Interviewer: The target is a response regulator from Actinomycetota: MSDQWSVLVVDDEPPIRAELRYLLEQDERIGRVDEAGGATQAVEKILGSRPDVLFLDIQMPGTSGIKLAETLSNLKTPPVVVFVTAFAEYAATAFELDAVDYVLKPVETKRLEKALDKVATAMSARTPAPVAERVMRLSVERGGKRAFIPVSDIVYIEAKADYSSVITAAGSYLVNESISSLERRLAPQGFMRVHRSFLVNLDDVHDVEVSRSGLMDLKVERVDASVPVSRRRASEVKVRLGLA

The starting minibinder is: SYMERIVDRLDDEEWAENVYRAIEMMEELGLIRIRGESVKITKDQLIIFMYFLEQYMEEWAREQ

Structure prediction before any mutation:
């Protein structure tokens, strides 16, 4: 009983939403069912109530369900997606987006049960396997003295003319190595080049400040600093923050 | 990438206009309140902001 799923049904046609809601409520695995009439309302509800499962129509006014699913796949814990649509031609695209199932309208009880069986399988697969973690260290300098610091202590790195400045909660260090070289070395550890002069540990980002002129700055946790994001990097920052 | 190509074609004013549209939509949804020269959006809200920004930039590109 306490293992029931929360569901959001997204379709711009109220009779279709009501019919799907009715069918879903007949299945004992389903707890709360909510509805959205379009992509904007759906996004608001996904962030507000965090549904486990999303039933999504592909063709809606303004934007497609395909584009919405693409965007949602970048969340840290995305909802499980089932497409429900009148259009058969998007099935290959749905497969490429890792949707659990693609159900043609009109939705029949047996077909819905089959889709929910696939949802159950996907929900149980969400538990990740343990991964052994290796602590990486970086050779740095401060005051002419060499030190080795854990990469996990590094908040961001700023390019200077002849060296890179490494910023930690304990202060700054320098490395006689280019930011491009550090980018390649530290990428496996969650660092991203967000600006020509900045490499940041995305796990430290908690807020983004956006100006009226469109300047974007990342706010980081362990130091009182802002890290600028170039406009060309904004889409990738979105993707990478969703994966963290 | 496709989005980078669109971004490269935008001048500063066009970029700022699309960003502002996305910020206004975030306020319309009640996710933020616009009070000054900049707004703070959370890490989770960035995905929604970028969703709208990318839609508006694609719209801009189609109108070119």
């Amino acid at each position: 009983m306490s293992d029931q799923w929360s569901v959001l049904v997204v379709d711009d046609e109220p009779p279709i939403r009501a019919e799907l809601r009715y069918l879903l409520e007949q299945d004992e695995r389903i707890g709360r069912v909510d509805e959205a009439g379009g992509a904007t309302q759906a996004v608001e509800k996904i962030l507000g109530s965090r549904p486990d499962v999303l039933f999504l129509d592909i063709q809606m006014p303004g934007t497609s369900g395909i584009k919405l699913a693409e965007t949602l796949s970048n969340l840290k814990t995305p909802p499980v997606v089932v497409f429900v649509t009148a259009f058969a031609e998007y099935a290959a695209t749905a497969f490429e987006l890792d949707a659990v199932d693609y159900v043609l309208k009109p939705v029949e009880t047996k077909r819905l049960e089959k889709a929910l069986d696939k949802v159950a399988t996907a929900m149980s697969a969400r538990t990740p396997a343990p991964v052994a973690e290796r602590v990486m260290r970086l050779s740095v300098e401060r005051g002419g003295k060499r030190a080795f610091i854990p990469v996990s202590d590094i908040v961001y790195i700023e390019a200077k003319a002849d060296y890179s400045s490494v910023i930690t909660a304990a202060g700054s260090y320098l490395v006689n190595e280019s930011i491009s070289s550090l980018e390649r070395r530290l990428a496996p550890q969650g660092f991203m080049r967000v600006h020509r002069s900045f490499l940041v540990n995305l796990d430290d980002v908690h807020d983004v400040e956006v100006s009226r002129s469109g300047l974007m700055d990342l706010k980081v946790e362990r130091v009182d600093a802002s890290v600028p994001v170039s406009r060309r990097r904004a889409s990738e920052v979105k993707v990478r923050l969703g994966l963290a | 990438s496709y989005m980078e190509r669109i971004v490269d074609r935008l001048d500063d004013e066009e970029w700022a206009e699309n960003v502002y549209r996305a910020i206004e939509m975030m306020e319309e949804l009640g996710l933020i309140r616009i009070r000054g020269e900049s707004v703070k959006i959370t890490k989770d809200q960035l995905i929604i902001f970028m969703y709208f920004l990318e839609q508006y930039m694609e719209e801009w590109a189609r109108e070119q």

Designer: All structures here are modelled, so every effect on binding is a prediction, not a measurement.

Interviewer: Binder E54, in helix 3, forms salt bridges with target K67 and K238 and a hydrogen bond with S235. Is the E54H candidate going to bind worse?

Designer: Yes, it is predicted to bind far worse. Histidine rests against target S235 and K238 but makes none of those bonds, and a few contacts elsewhere go too. A mostly neutral ring probably cannot replace a negative charge between lysines.

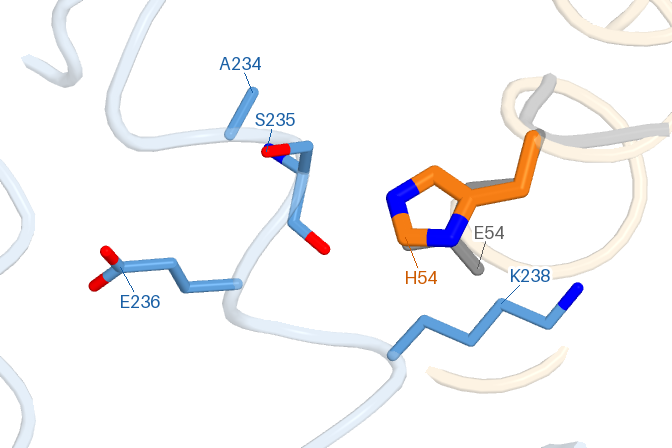
E54H, with the old side chain in gray, the new one in orange, and target A234, S235, E236 and K238 in blue. Throughout, dashed lines are the polar contacts of just the one model drawn; the description keeps to bonds found in a majority of the models.

Interviewer: Binder M50, on the same helix, lies against target A234, S235 and K238. What is your verdict on M50A?

Designer: Unfavourable; predicted binding drops sharply. The binder has no reliable placement on the target, so there are no new contacts to read. Alanine is probably too short to cover the stretch of target helix that methionine reaches.

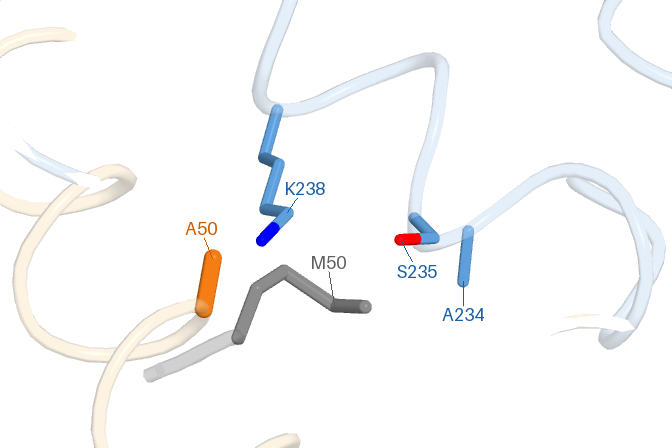
M50A beside target A234, S235 and K238.

Interviewer: S38, on the binder's strand, hydrogen-bonds to target E209 and touches S211. How does S38I affect binding strength?

Designer: Computed binding is essentially unaffected. Isoleucine loses the hydrogen bond but still touches both residues, while binder Y20 picks up target R212. That bond seems dispensable, though with no clear gain, serine stays.

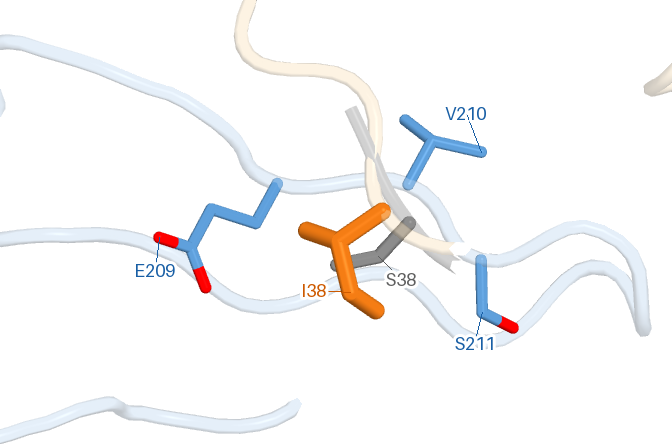
S38I with target E209, V210 and S211.

Interviewer: Binder L46, in helix 3, sits against target V208. With L46E, would the binder hold on more firmly?

Designer: No, much less firmly in the prediction, which gives no trustworthy bound arrangement. The likely trouble is burying a charge against a nonpolar patch, where glutamate gives up its surrounding water for little return.

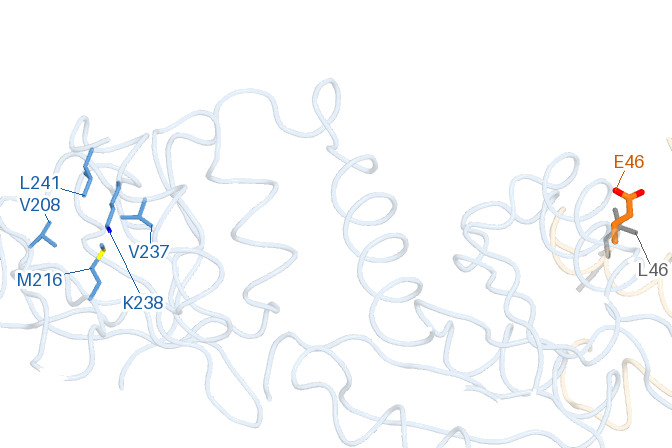
L46E among target V208, M216, V237, K238 and L241.

Interviewer: Back to binder E54 and its bonds to target K67, K238 and S235. Will E54F bind worse than the start?

Designer: Yes, modelled binding is worse. Phenylalanine leans on target A234 and K238 without making those bonds. Contacts also shift elsewhere, and binder E4 loses its salt bridge to target R232. Both replacements suggest that nonpolar contact cannot make up for the charge at 54.

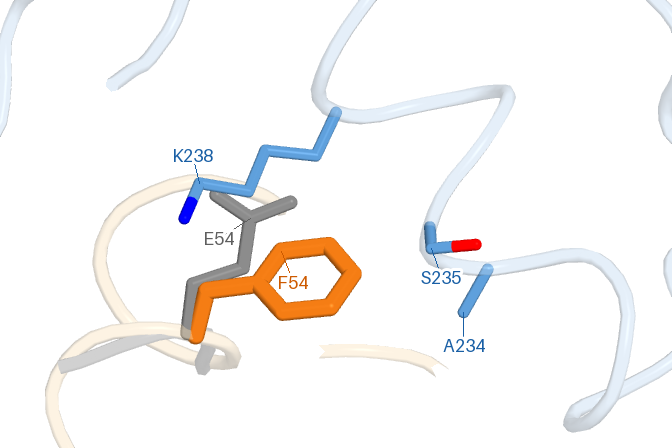
E54F near target A234, S235 and K238.

Interviewer: Binder F49, in helix 3, contacts target V210 and M216. How do you judge F49H?

Designer: Strongly unfavourable; predicted binding falls, and no dependable complex emerges. Histidine keeps a ring, but a smaller, more polar one, presumably a poor partner for valine and methionine.

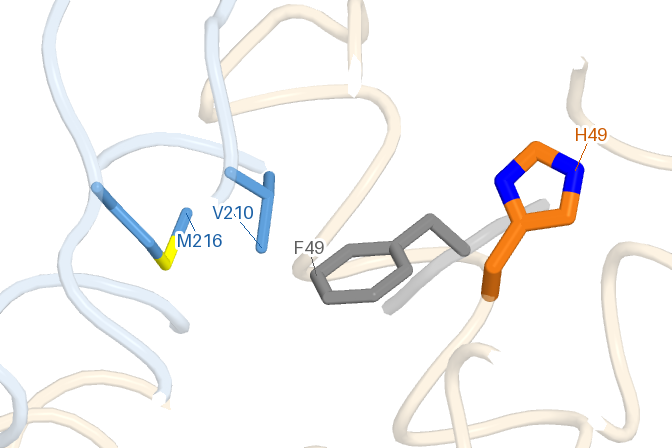
F49H with target V210 and M216.

Interviewer: V39, on the binder's strand, pairs backbone to backbone with target V210. What is the impact of V39A?

Designer: Expected binding strength decreases. The backbone hydrogen bond survives, so the contacts don't explain it. Valine favours a strand conformation more than alanine does, and may help hold this segment in shape.

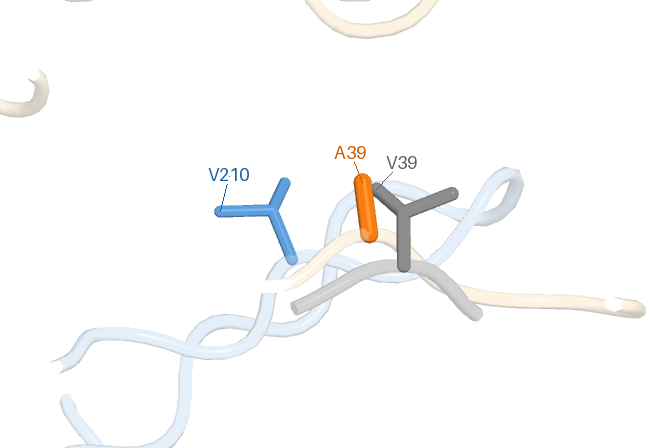
V39A opposite target V210.

Interviewer: Binder V19, in helix 2, rests on target G214. Would V19S give a firmer hold?

Designer: No, the predicted hold is far weaker, and the binder's position becomes uncertain. Glycine has no side chain, so valine can fit closely over it. A small, polar serine probably loses that fit.

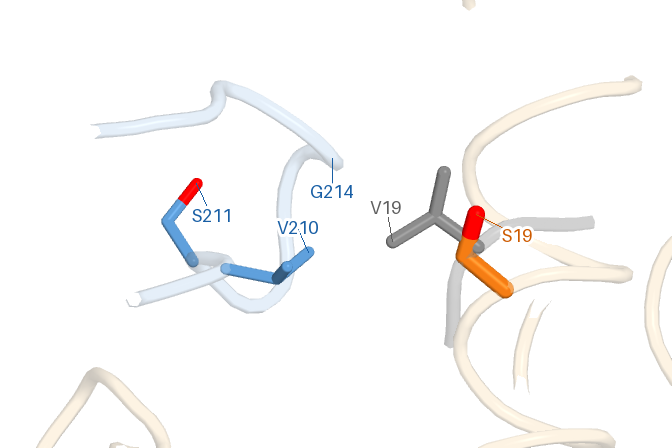
V19S near target V210, S211 and G214.

Interviewer: Binder A16, in helix 2, touches target S213, while binder Q55, in helix 3, only grazes target T63 and K67. Is A16S+Q55S going to bind worse?

Designer: Yes, far worse by prediction, with no convincing bound structure. A hydroxyl may fit poorly at 16, or serine may weaken either helix, but the effects cannot be separated. The start remains the best design so far.

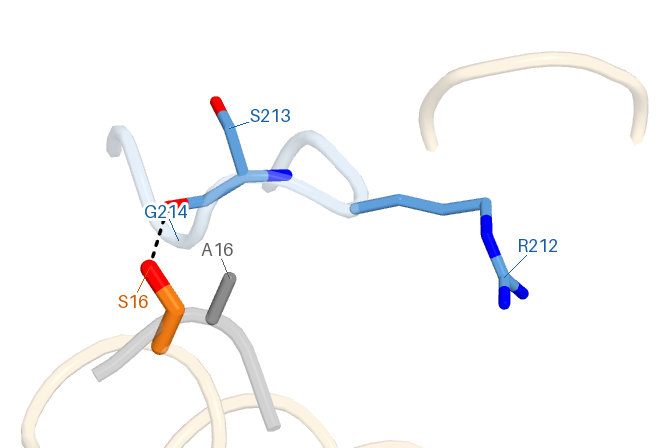
A16S beside target R212, S213 and G214.

Interviewer: K40, on the binder's strand, makes only glancing contact with target V208 and E209. What verdict would you give K40V?

Designer: Favourable; computed binding goes up. Valine settles against target D207 and E209, and binder Y20 meets target R212, although binder E54 loses its bridge to target K67. Lysine might seem the natural partner for those acids, but valine's shape and preference for strands may matter more. K40V is carried forward.

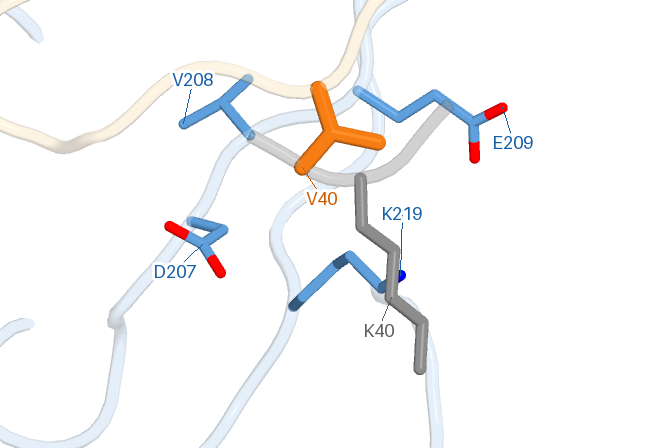
K40V with target D207, V208, E209 and K219.

Interviewer: In that design, neighbouring binder I41 shares a backbone hydrogen bond with target V208 and touches both V208 and V210. What does adding I41L do?

Designer: Predicted binding strength increases. Leucine keeps the backbone bond and the V210 contact but no longer nestles against V208. Binder M50 gains contact with target S235, while binder K43 loses its packing against target V205 and H206. The contacts give no clear cause, though the binder may seat a little differently. I41L joins the best design so far.

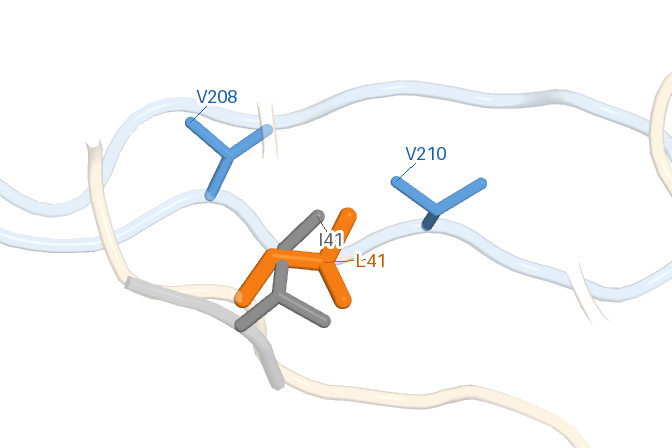
I41L beside target V208 and V210.

Interviewer: Binder D11, in a loop, hardly reaches target R231, while D12, in the binder's helix 2, forms a salt bridge with it. Would D11T+D12W hold on more firmly?

Designer: Yes, more firmly, as modelled. T11 hydrogen-bonds to R231 through its backbone. W12 lies against target G214, L215 and R231 and bonds to the backbone of S213. Binder E4, L10 and G36 also gain bonds to target R233, R231 and R212, respectively. Added contact or the removal of adjacent acids could be responsible, so neither change gets the credit alone. Both are kept.

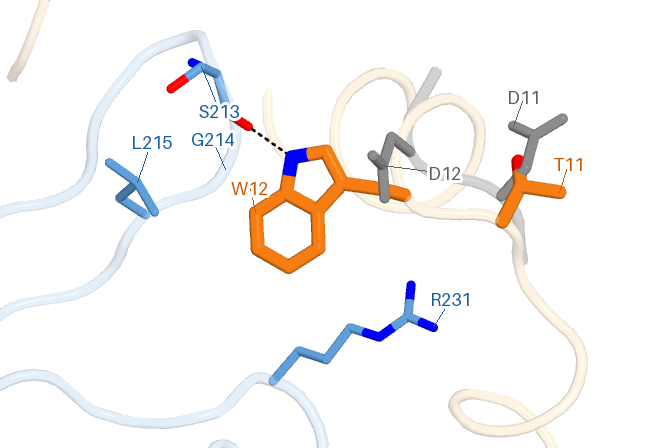
D11T+D12W with target S213, G214, L215 and R231.

Interviewer: Binder L46 still touches just target V208. Is L46F going to bind worse?

Designer: No, it is expected to bind better. The ring reaches target V208, M216, V237, K238 and L241. Among other shifts, binder D44 gains contacts with target L75 and K76. Phenylalanine seems to fill a largely nonpolar pocket more completely than leucine, which also fits glutamate's poor showing. L46F is carried forward.

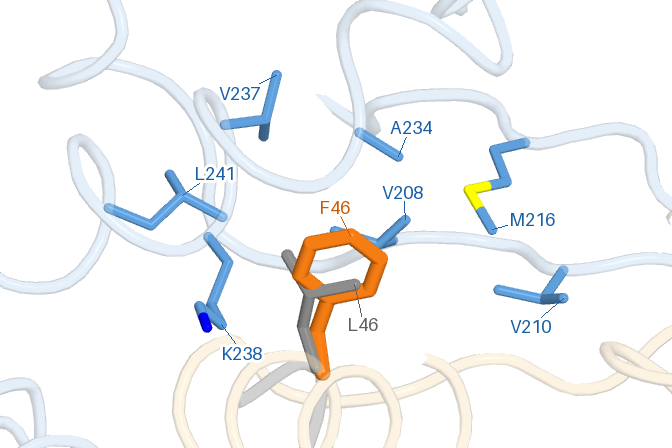
L46F among target V208, M216, V237, K238 and L241.

Interviewer: Binder W12 now bonds to the backbone of target S213 and covers G214, L215 and R231. Your verdict on W12N?

Designer: Neutral; predicted binding is about flat. Asparagine trades those contacts for a hydrogen bond to R231, and binder T11 loses its own bond to that arginine. Tryptophan's bulk therefore seems unnecessary for the earlier gain. The best design so far keeps W12.

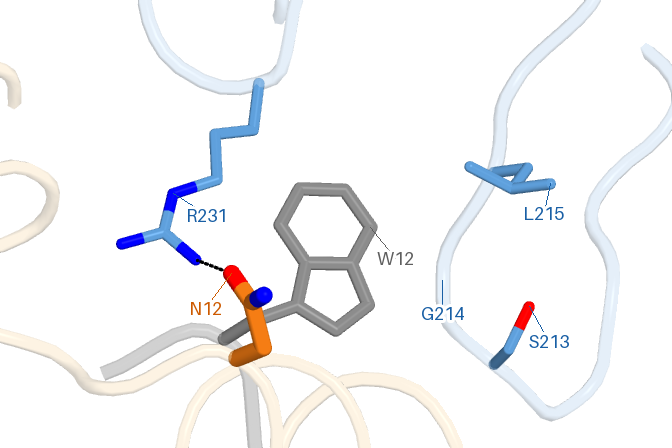
W12N near target S213, G214, L215 and R231.

Interviewer: Binder T11 meets target R231 through its backbone. How does T11E alter binding strength?

Designer: It decreases in the prediction. The backbone bond remains, but in helix 1, binder M3 loses target S235, and binder E4 loses target R232, salt bridge included. An acid in this already acidic stretch may displace that helix, which would fit the gain when D11 and D12 are replaced. Threonine stays.

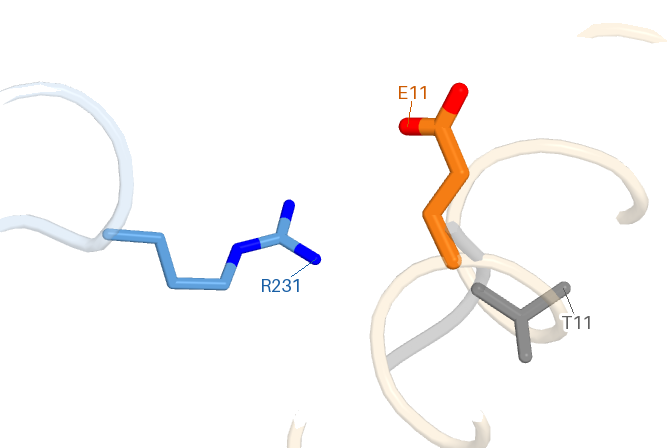
T11E beside target R231.

Interviewer: Binder L31, in a loop, touches target L47. Would L31I make the grip firmer?

Designer: No, the computed grip is about as firm as before. Isoleucine still touches L47, though binder D44 loses its bond to the backbone of target K76. Either nonpolar shape appears to serve, and leucine stays.

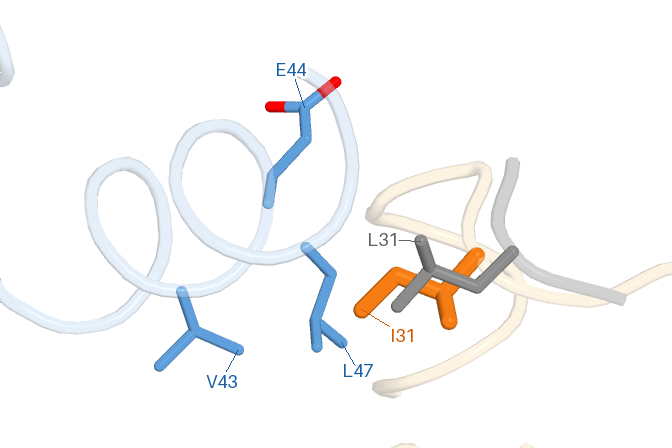
L31I with target V43, E44 and L47.

Interviewer: Which candidate is best overall?

Designer: The one carrying D11T+D12W+K40V+I41L+L46F. It is predicted to bind far better than the start, and its interface is modelled with confidence. Its sequence is: SYMERIVDRLTWEEWAENVYRAIEMMEELGLIRIRGESVVLTKDQFIIFMYFLEQYMEEWAREQ

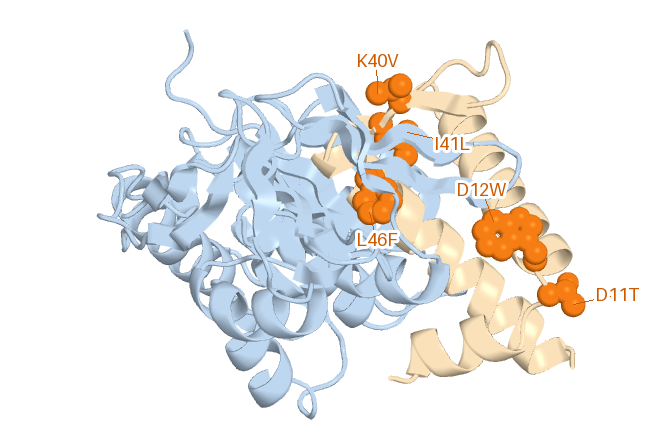
The whole final complex, with the target in pale blue, the binder in pale orange, and side chains that differ from the start as orange spheres.

Interviewer: What does this target want from a binder?

Designer: The predictions favour large nonpolar side chains on the binder's helix 3: F46 in the pocket lined by target V208, M216, V237 and L241, F49 against target V210 and M216, and M50 across target A234, S235 and K238. Beside them, they favour glutamate at binder position 54, within reach of target K67 and K238.

They also favour a binder strand that pairs with the target backbone at V208 and V210, with valines at binder positions 39 and 40 and leucine at 41. On helix 2, nonpolar V19 suits the surface at target G214, and in the preceding binder loop, threonine does better than glutamate at 11. Binder positions 12, 31 and 38 each tolerate an alternative, so a longer list of contacts need not mean stronger predicted binding.

Interviewer: And what should a binder avoid?

Designer: The predictions argue against an acid at 46 or 11, a polar ring at 49, and trading the charge at 54 for a ring. They also disfavour shrinking M50, V39 or V19, and placing serines at 16 and 55 together.